The target was TnpB, an accessory protein of an IS66 family insertion sequence from an uncultured Sutterella species, possibly represented here by just one domain. The site was a helical surface with neighbouring loops, mixing nonpolar and charged side chains. The binder was a nanobody of 126 residues, numbered sequentially along its chain rather than by an antibody scheme. Every structure and binding outcome here was computed, and none was measured in the laboratory.

Target sequence: MKFPSGNRRITLVVSPVDLRSGYRSLSAIARAALDIDVESGKEIVVFISRRRTCCKVIWCDERGSATLIRGLHVGRFESFLARAEGPSTKHFTAADLEKFLDGDPIYVKRSGLLS

Starting nanobody: QVQLVESGGGLVQAGGSLRLSCAASGNTSNIKKMGWYRQTPGSQRELVATIDKNFGNSAGNTNYVDSVKGRFTISGDNAKNTVYLQMSSLKPEDTAVYYCNLLQWISSLGVYELYWGQGTQVTVSS

The two are predicted to dock like this:
């Protein structure tokens, strides 16, 4: 799915949140838990539900705030390892976000020098 | 499942001080952070200060918006599940409704949830 990311930094919140929350509460979670200011217009934040069947993407521009609500008909959004304390995050490229929103896998490559 | 009650707002002259309180009740397990936000009519709610769950511990972190650094202090009482905002050197631009919030991990649901209080008015006259 194409997404108008521009030059914004893209952060997935790996730890699930209650997605009944709207933009104001999700923006406050980003600030409170991650020190991310969505209202700067320089950040995109992706939140996922516990079952990973729904996500919300929040961002801001000079005209206003925006929320994308994305549900999958089949399958689940990719999961990542969460840390033990507080919400865990992962950085996405724009291409990563577009794959993620389709429910496609995104792989974090590591050096294979031990092969 | 969590209720937040703010108190301590009111009218004060510029240069004065106020202390806001926010008490959490209900299911208060697994609180991760509490904070204060403020809002004027026609604007979005802005961050003022946050404090990590371990209010009195050296590992606990506070964060402030630049406009209140050195004037406002957030603190907490873990035994009472209460946070405070000590506001000093108040300015007319600090006039707003002040809201408390609380970030909680809900173990039974496997999610983070954010709760808000109803707000308390602070008015700073010149």
């Amino acid at each position: 799915m194409k997404f108008p990311s521009g030059n914004r930094r893209i952060t997935l919140v790996v730890s699930p949140v209650d997605l009944r929350s709207g933009y104001r509460s999700l923006s406050a979670i980003a600030r409170a838990a991650l020190d991310i200011d969505v209202e700067s217009g320089k950040e995109i934040v992706v939140f996922i539900s516990r079952r990973r069947t729904c996500c919300k993407v929040i961002w801001c521009d000079e005209r206003g705030s925006a929320t994308l609500i994305r549900g999958l008909h089949v399958g689940r959004f990719e999961s990542f390892l969460a840390r033990a304390e507080g919400p865990s995050t992962k950085h996405f490229t724009a291409a990563d976000l577009e794959k993620f929103l389709d429910g496609d896998p995104i792989y974090v490559k590591r050096s294979g020098l031990l092969s | 499942q969590v209720q937040l009650v703010e108190s301590g707002g009111g009218l004060v002259q510029a240069g004065g001080s106020l202390r806001l309180s926010c008490a959490a009740s209900g299911n208060t397990s697994n609180i991760k952070k509490m904070g204060w936000y403020r809002q004027t009519p026609g604007s979005q709610r802005e961050l003022v200060a946050t404090i990590d769950k371990n209010f009195g511990n050296s590992a606990g972190n506070t964060n402030y918006v630049d406009s209140v650094k050195g004037r406002f202090t957030i603190s907490g009482d873990n035994a009472k599940n209460t946070v405070y905002l000590q506001m000093s050197s108040l300015k007319p631009e600090d006039t707003a409704v002040y809201y408390c919030n609380l970030l909680q991990w809900i173990s039974s649901l496997g999610v983070y949830e954010l709760y808000w209080g109803q707000g308390t008015q602070v008015t700073v006259s010149s």

In the starting model, the binder's CDR3 loop ran alongside the target's Ser15 to Asp18 and reached its helix at Ser25 and Ile29. The binder's Tyr37, Arg45, Leu47 and Trp116 in the framework, with Lys33 in CDR1, lay against the target between Arg24 and Ala32. Each variant was made by mutating the best design so far and was compared with it.

The first variant changed Gly110 to Glu in CDR3, where the glycine had only grazed the target's Pro16 and Arg50. Binding after this mutation was predicted to be weaker, and the starting design was kept. No reliable pose emerged. An acid beside an arginine seems reasonable, so the contacts did not explain the result.

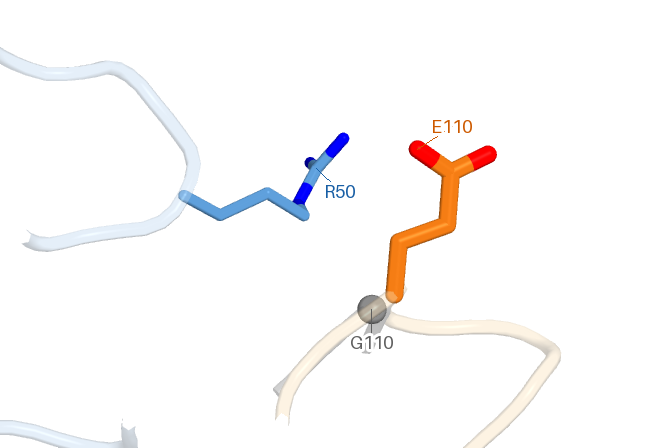
Gly110 to Glu near the target's Arg50, with the old side chain gray, the new one orange and target residues blue. Here and below, any dashes link polar atoms that lie close in one sampled model; some don't hold up in repeat predictions, and the text doesn't count them.

The next variant combined Val111 to Arg with Tyr112 to Phe, both in CDR3. The valine had rested on the target's Pro16 and Val17. The tyrosine had lain against the target's Ser15, Gly86 and Pro87, hydrogen bonding to the Gly86 backbone and pairing its own backbone with Pro16 and Asp18. This binder was expected to bind less avidly than the starting design. Its placement was uncertain, and either the charge on a nonpolar patch or the missing hydroxyl could have been responsible.

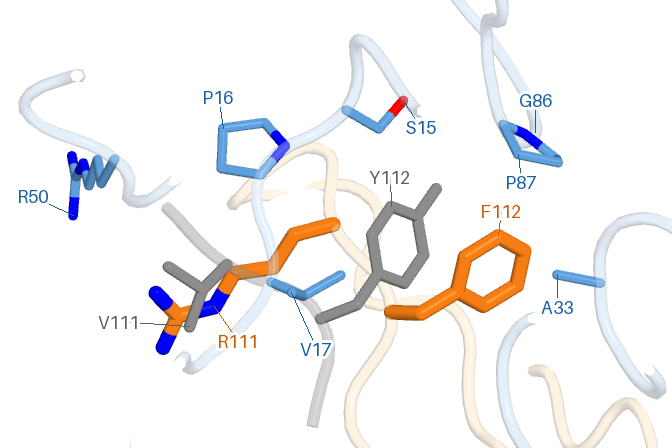
Val111 to Arg and Tyr112 to Phe, with the target's Pro16, Val17, Gly86 and Pro87.

Gly110 to Ile was then paired with Tyr112 to His, altering both the light touch on the target's Arg50 and the ring against its Gly86 and Pro87. The sequence containing them bound more loosely in the prediction and had no dependable pose. Histidine has a shorter reach than tyrosine, and branched isoleucine restricts a backbone that glycine leaves flexible, so both were suspects.

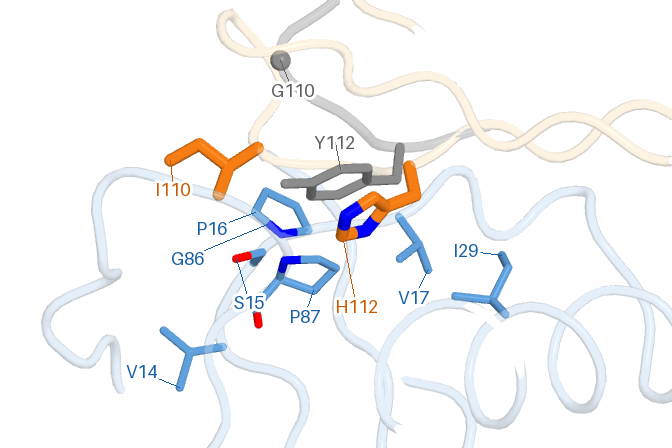
Gly110 to Ile and Tyr112 to His, laid onto the earlier pose near the target's Ser15, Pro16, Gly86 and Pro87.

Another variant made Leu109 to Ala and Gly110 to Leu in CDR3. Leu109 had hydrogen bonded through its backbone to the target's Arg50, which Gly110 brushed. Predicted binding was weaker, with no settled arrangement. Alanine retains the same backbone groups, so a shift in loop shape was a possible cause, though neither mutation could be singled out.

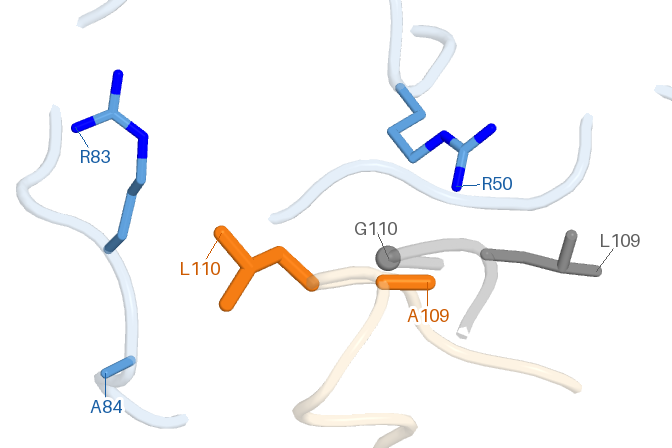
Leu109 to Ala and Gly110 to Leu, with the target's Arg50, Arg83 and Ala84.

Thr50 to Phe, in the binder's CDR2, came next, together with Tyr112 to His. The threonine had only skimmed the target's Ala32, whereas the tyrosine had contacted both the Pro16 and Gly86 loops. This binder was expected to bind less avidly, and it could not be placed with confidence. Histidine may have fitted poorly, but the bulky phenylalanine could also have crowded the helix.

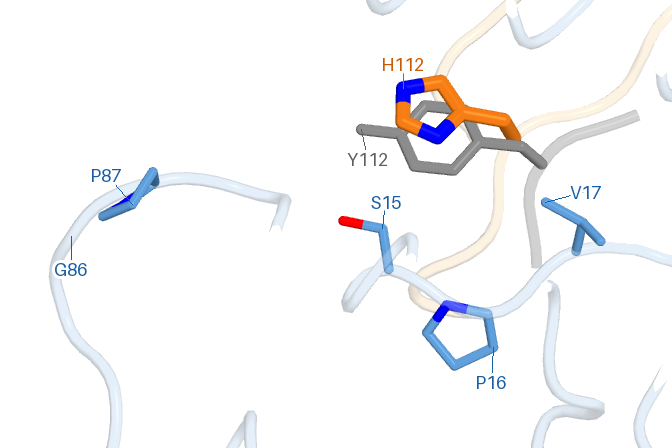
Tyr112 to His, with the target's Ser15, Pro16, Gly86 and Pro87.

Val111 to Asp was tried alone, replacing the side chain that sat on the target's Pro16 and Val17. The sequence was predicted to bind more loosely, so the starting design still stood. No trustworthy pose was found. Aspartate probably suited this spot badly, since it would put a charge on nonpolar surface and near the target's acidic Asp18.

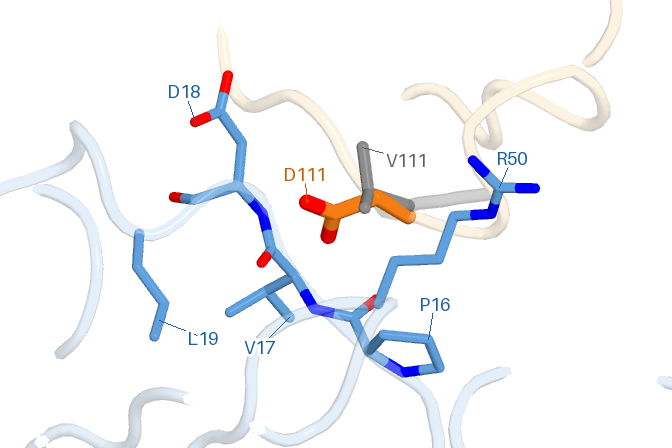
Val111 to Asp, laid onto the earlier pose beside the target's Pro16, Val17, Asp18 and Arg50.

The following variant joined Ser58 to Ala, in CDR2, with Leu109 to Arg. The serine had made no lasting contact, and the leucine had offered its backbone to the target's Arg50. Binding after these mutations was predicted to be stronger, and both were carried forward. Ala58 stayed clear of the target, while Arg109 gave up the backbone bond and formed a salt bridge with the target's Asp18, despite the like charge of nearby Arg20. That bridge was the likeliest source of the gain, although neither mutation was tested alone.

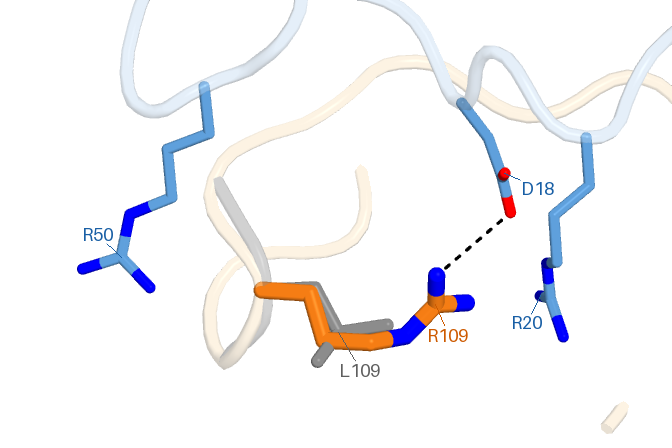
Leu109 to Arg, with the target's Asp18, Arg20 and Arg50.

On this new background came Leu114 to Lys, at a CDR3 position that had nestled against Ser25 and Ile29 of the target's helix. The binder with this mutation was expected to bind far less avidly than the best design so far. Its pose was unreliable, plausibly because a charged amine is costly to bury where leucine had covered an isoleucine.

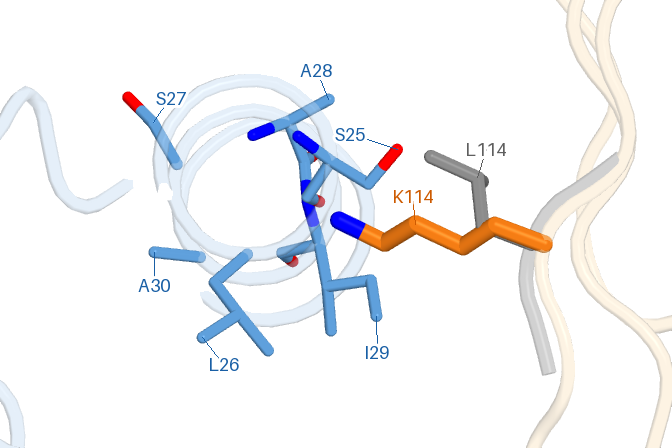
Leu114 to Lys, laid onto the earlier pose by the target's Ser25, Ala28 and Ile29.

Tyr112 to Asp replaced the ring that had lain against the target's Ser15, Gly86 and Pro87. The sequence containing it bound much more loosely in the prediction, with no clear docking position. Aspartate could in principle keep the backbone pairing, so this lone mutation suggested that the tyrosine side chain itself mattered.

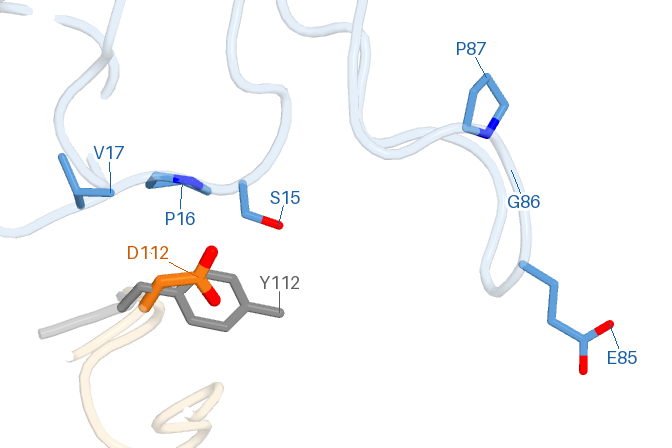
Tyr112 to Asp, with the target's Ser15, Pro16, Glu85, Gly86 and Pro87.

Tyr112 to Thr was next combined with Leu114 to Tyr, changing the contacts with the target's Gly86 loop and with its Ser25 and Ile29. Computed binding was far weaker, and the complex was poorly defined. Threonine may have been too small for one space, or tyrosine too large for the other.

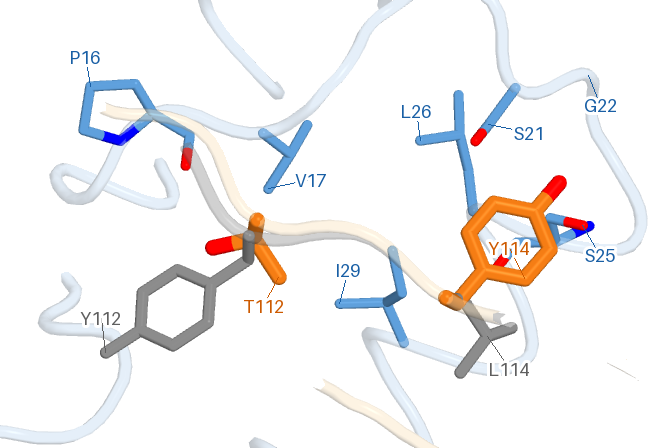
Tyr112 to Thr and Leu114 to Tyr, laid onto the earlier pose near the target's Pro16, Val17, Ser25 and Ile29.

The next variant carried Ile106 to Val and Gly110 to Glu, both in CDR3. The isoleucine had no persistent contact, and the glycine had just reached the target's Pro16 and Arg50. This binder was expected to bind more avidly than the best design so far, and both mutations were kept. Val106 made no steady contact either, but Glu110 lay against the target's Arg50, though without a salt bridge, and the binder's Trp116 gained contact with the target's Arg24. The same glutamate had been unfavorable in the starting design, so its effect probably depended on its company, perhaps Arg109 or Val106.

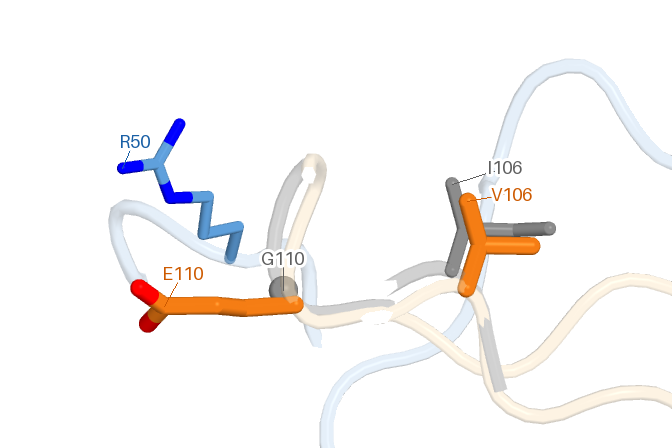
Gly110 to Glu and Ile106 to Val, with the target's Arg50.

Val111 to Phe followed, at a position that now touched the target's Asp18 as well as Pro16 and Val17. The sequence was predicted to bind much more loosely and gave no convincing pose. Phenylalanine is nonpolar like valine, so size or shape was the likely problem.

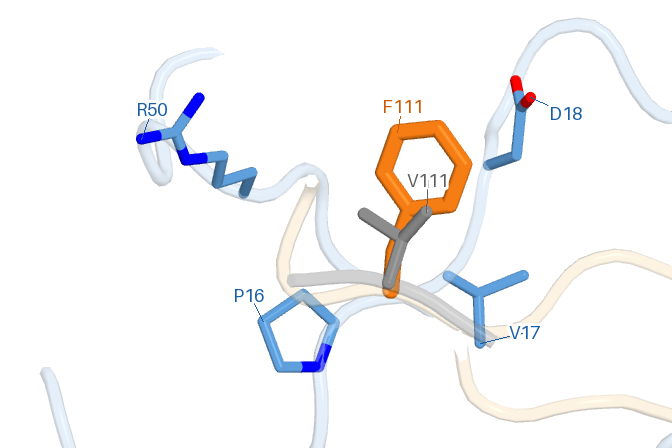
Val111 to Phe, laid onto the earlier pose among the target's Pro16, Val17, Asp18 and Arg50.

Leu114 to Glu altered a side chain that by then covered the target's Ser25, Ala28 and Ile29. Binding after this mutation was predicted to be far weaker, with the binder's position left unresolved. Since lysine had also fared badly, this largely nonpolar patch seemed to disfavor charge of either sign.

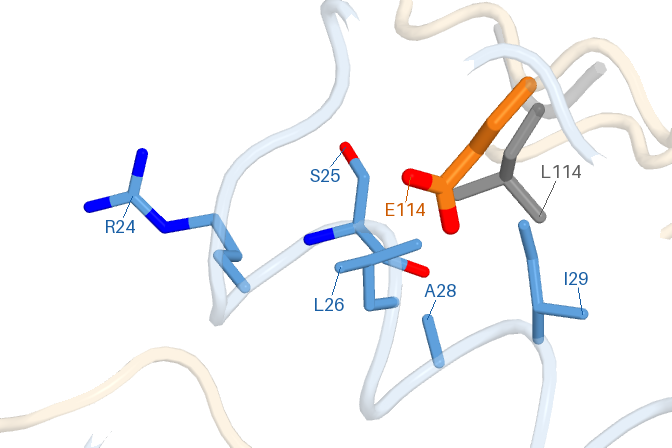
Leu114 to Glu, laid onto the earlier pose by the target's Arg24, Ser25, Ala28 and Ile29.

Leu114 to Glu was also tried with Leu103 to Ile in CDR3. Both leucines had leaned on the target's Ile29. This binder was expected to bind far less avidly, and it lacked a reliable pose. The glutamate had caused a large predicted loss by itself, so little could be learned about the isoleucine.

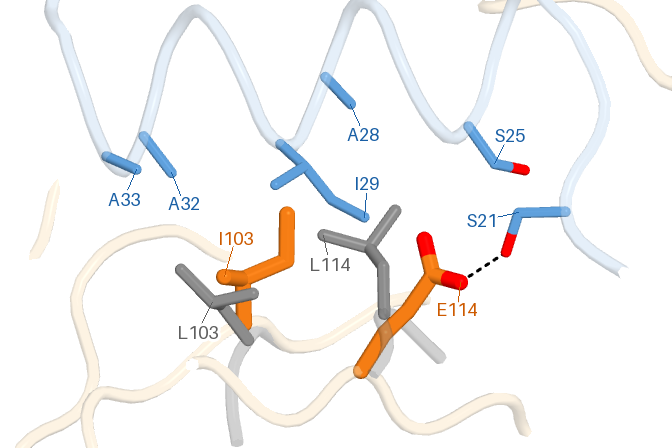
Leu103 to Ile and Leu114 to Glu, with the target's Ser25, Ala28, Ile29 and Ala33.

Arg109 to Asp was paired with Val111 to Leu. The arginine had bridged to the target's Asp18, and the valine had fitted against its Pro16, Val17 and Asp18. The sequence containing both bound much more loosely in the prediction, and its placement was doubtful. Reversing the charge would turn attraction to Asp18 into repulsion, though the larger leucine might also have contributed.

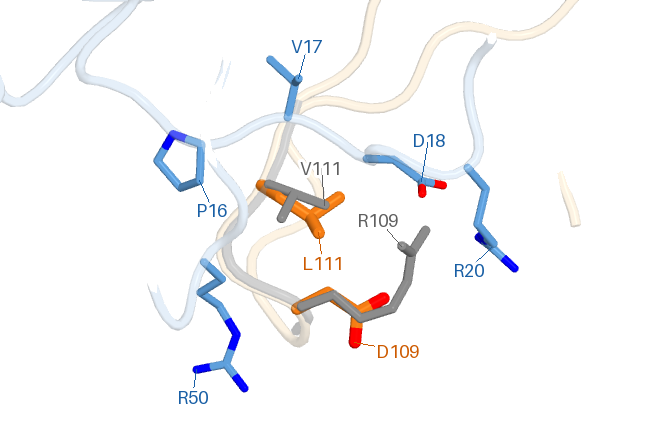
Arg109 to Asp and Val111 to Leu, with the target's Pro16, Val17, Asp18 and Arg20.

Another variant combined Leu103 to Met with Glu110 to Leu, at positions that had touched the target's Ile29 and Arg50, respectively. Predicted binding was far weaker, and no firm pose appeared. Leucine would remove an acid from beside Arg50 and methionine would reshape the helix contact, but their effects could not be separated.

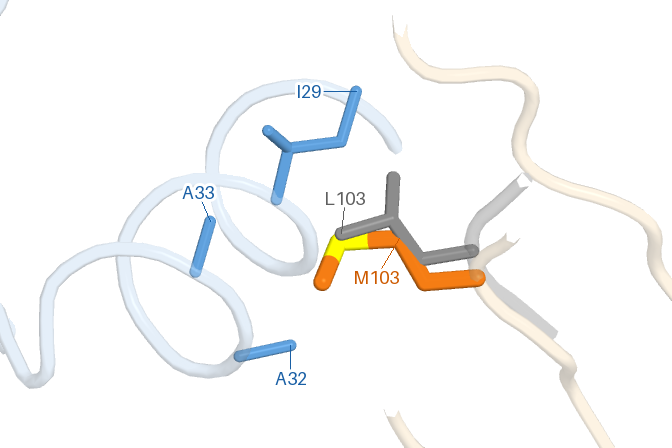
Leu103 to Met, with the target's Ile29, Ala32 and Ala33.

Tyr112 to Thr was then made alone, exchanging the side chain that had met the target's Ser15, Gly86 and Pro87. The binder was expected to bind far less avidly and could not be confidently positioned. Threonine has a hydroxyl too, but probably could neither reach the Gly86 backbone nor replace the ring's broad surface.

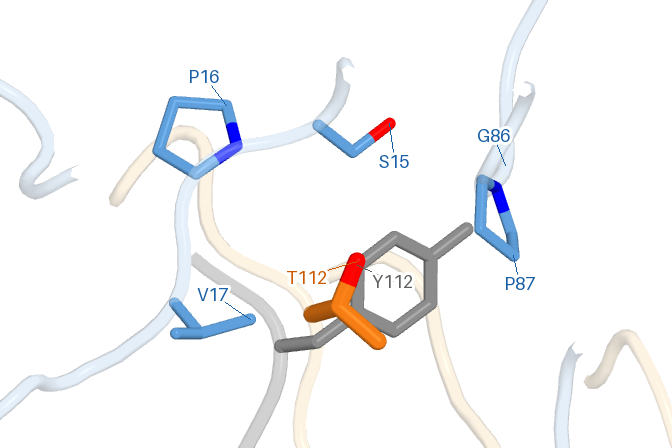
Tyr112 to Thr, with the target's Ser15, Pro16, Gly86 and Pro87.

Glu113 to Lys reversed a charge in CDR3. The glutamate had formed a salt bridge with the target's Arg20 while pressing against the like-charged Asp18. The sequence containing this mutation was predicted to bind more tightly, and it became the best design so far. Lys113 bridged to Asp18 and now had Arg20 as its like-charged neighbour. The trade probably paid because Asp18 was the residue this position directly rested on.

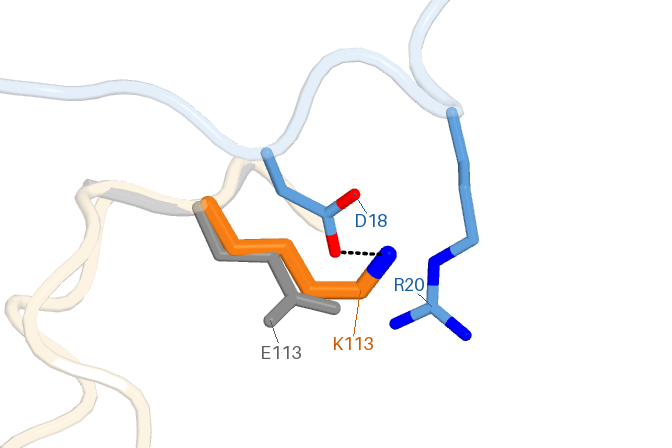
Glu113 to Lys, with the target's Asp18 and Arg20.

That variant was the best overall, with a confidently modelled interface and far stronger predicted binding than the starting design. It carried Ser58 to Ala, Ile106 to Val, Leu109 to Arg, Gly110 to Glu and Glu113 to Lys.

Final nanobody: QVQLVESGGGLVQAGGSLRLSCAASGNTSNIKKMGWYRQTPGSQRELVATIDKNFGNAAGNTNYVDSVKGRFTISGDNAKNTVYLQMSSLKPEDTAVYYCNLLQWVSSREVYKLYWGQGTQVTVSS

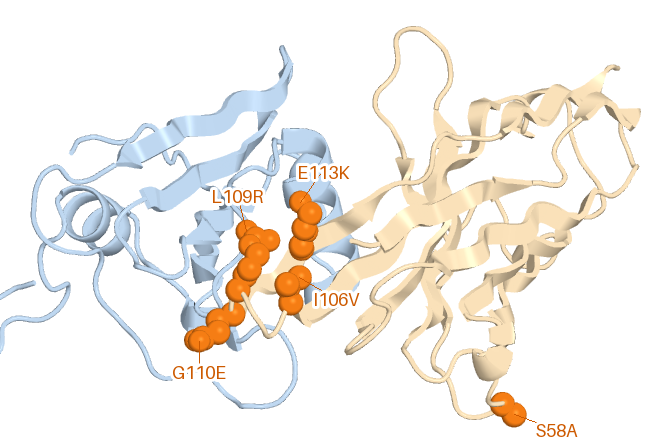
The whole final complex, with the target pale blue, the binder pale orange and the side chains that differ from the start as orange spheres.

For this target, the predictions favored a CDR3 with a closely fitted core. They preferred the binder's Val111 on the target's Pro16 and Val17, Tyr112 pairing its backbone with the target and reaching Gly86 and Pro87, and Leu114 over Ser25, Ala28 and Ile29. The binder's Leu103 also met the helix, but was never mutated alone. Its Lys33, Tyr37, Arg45, Leu47 and Trp116 completed the interface and went untested.

Around that core, the predictions favored positive side chains facing the target's Asp18, most clearly Lys113 and probably Arg109, even with the target's Arg20 close by. Glu110 beside the target's Arg50 was favored only in the company of other mutations. The changes to avoid, by these predictions, were an acid or a bulky ring at binder position 111, a small polar replacement for Tyr112, and charge of either sign at position 114.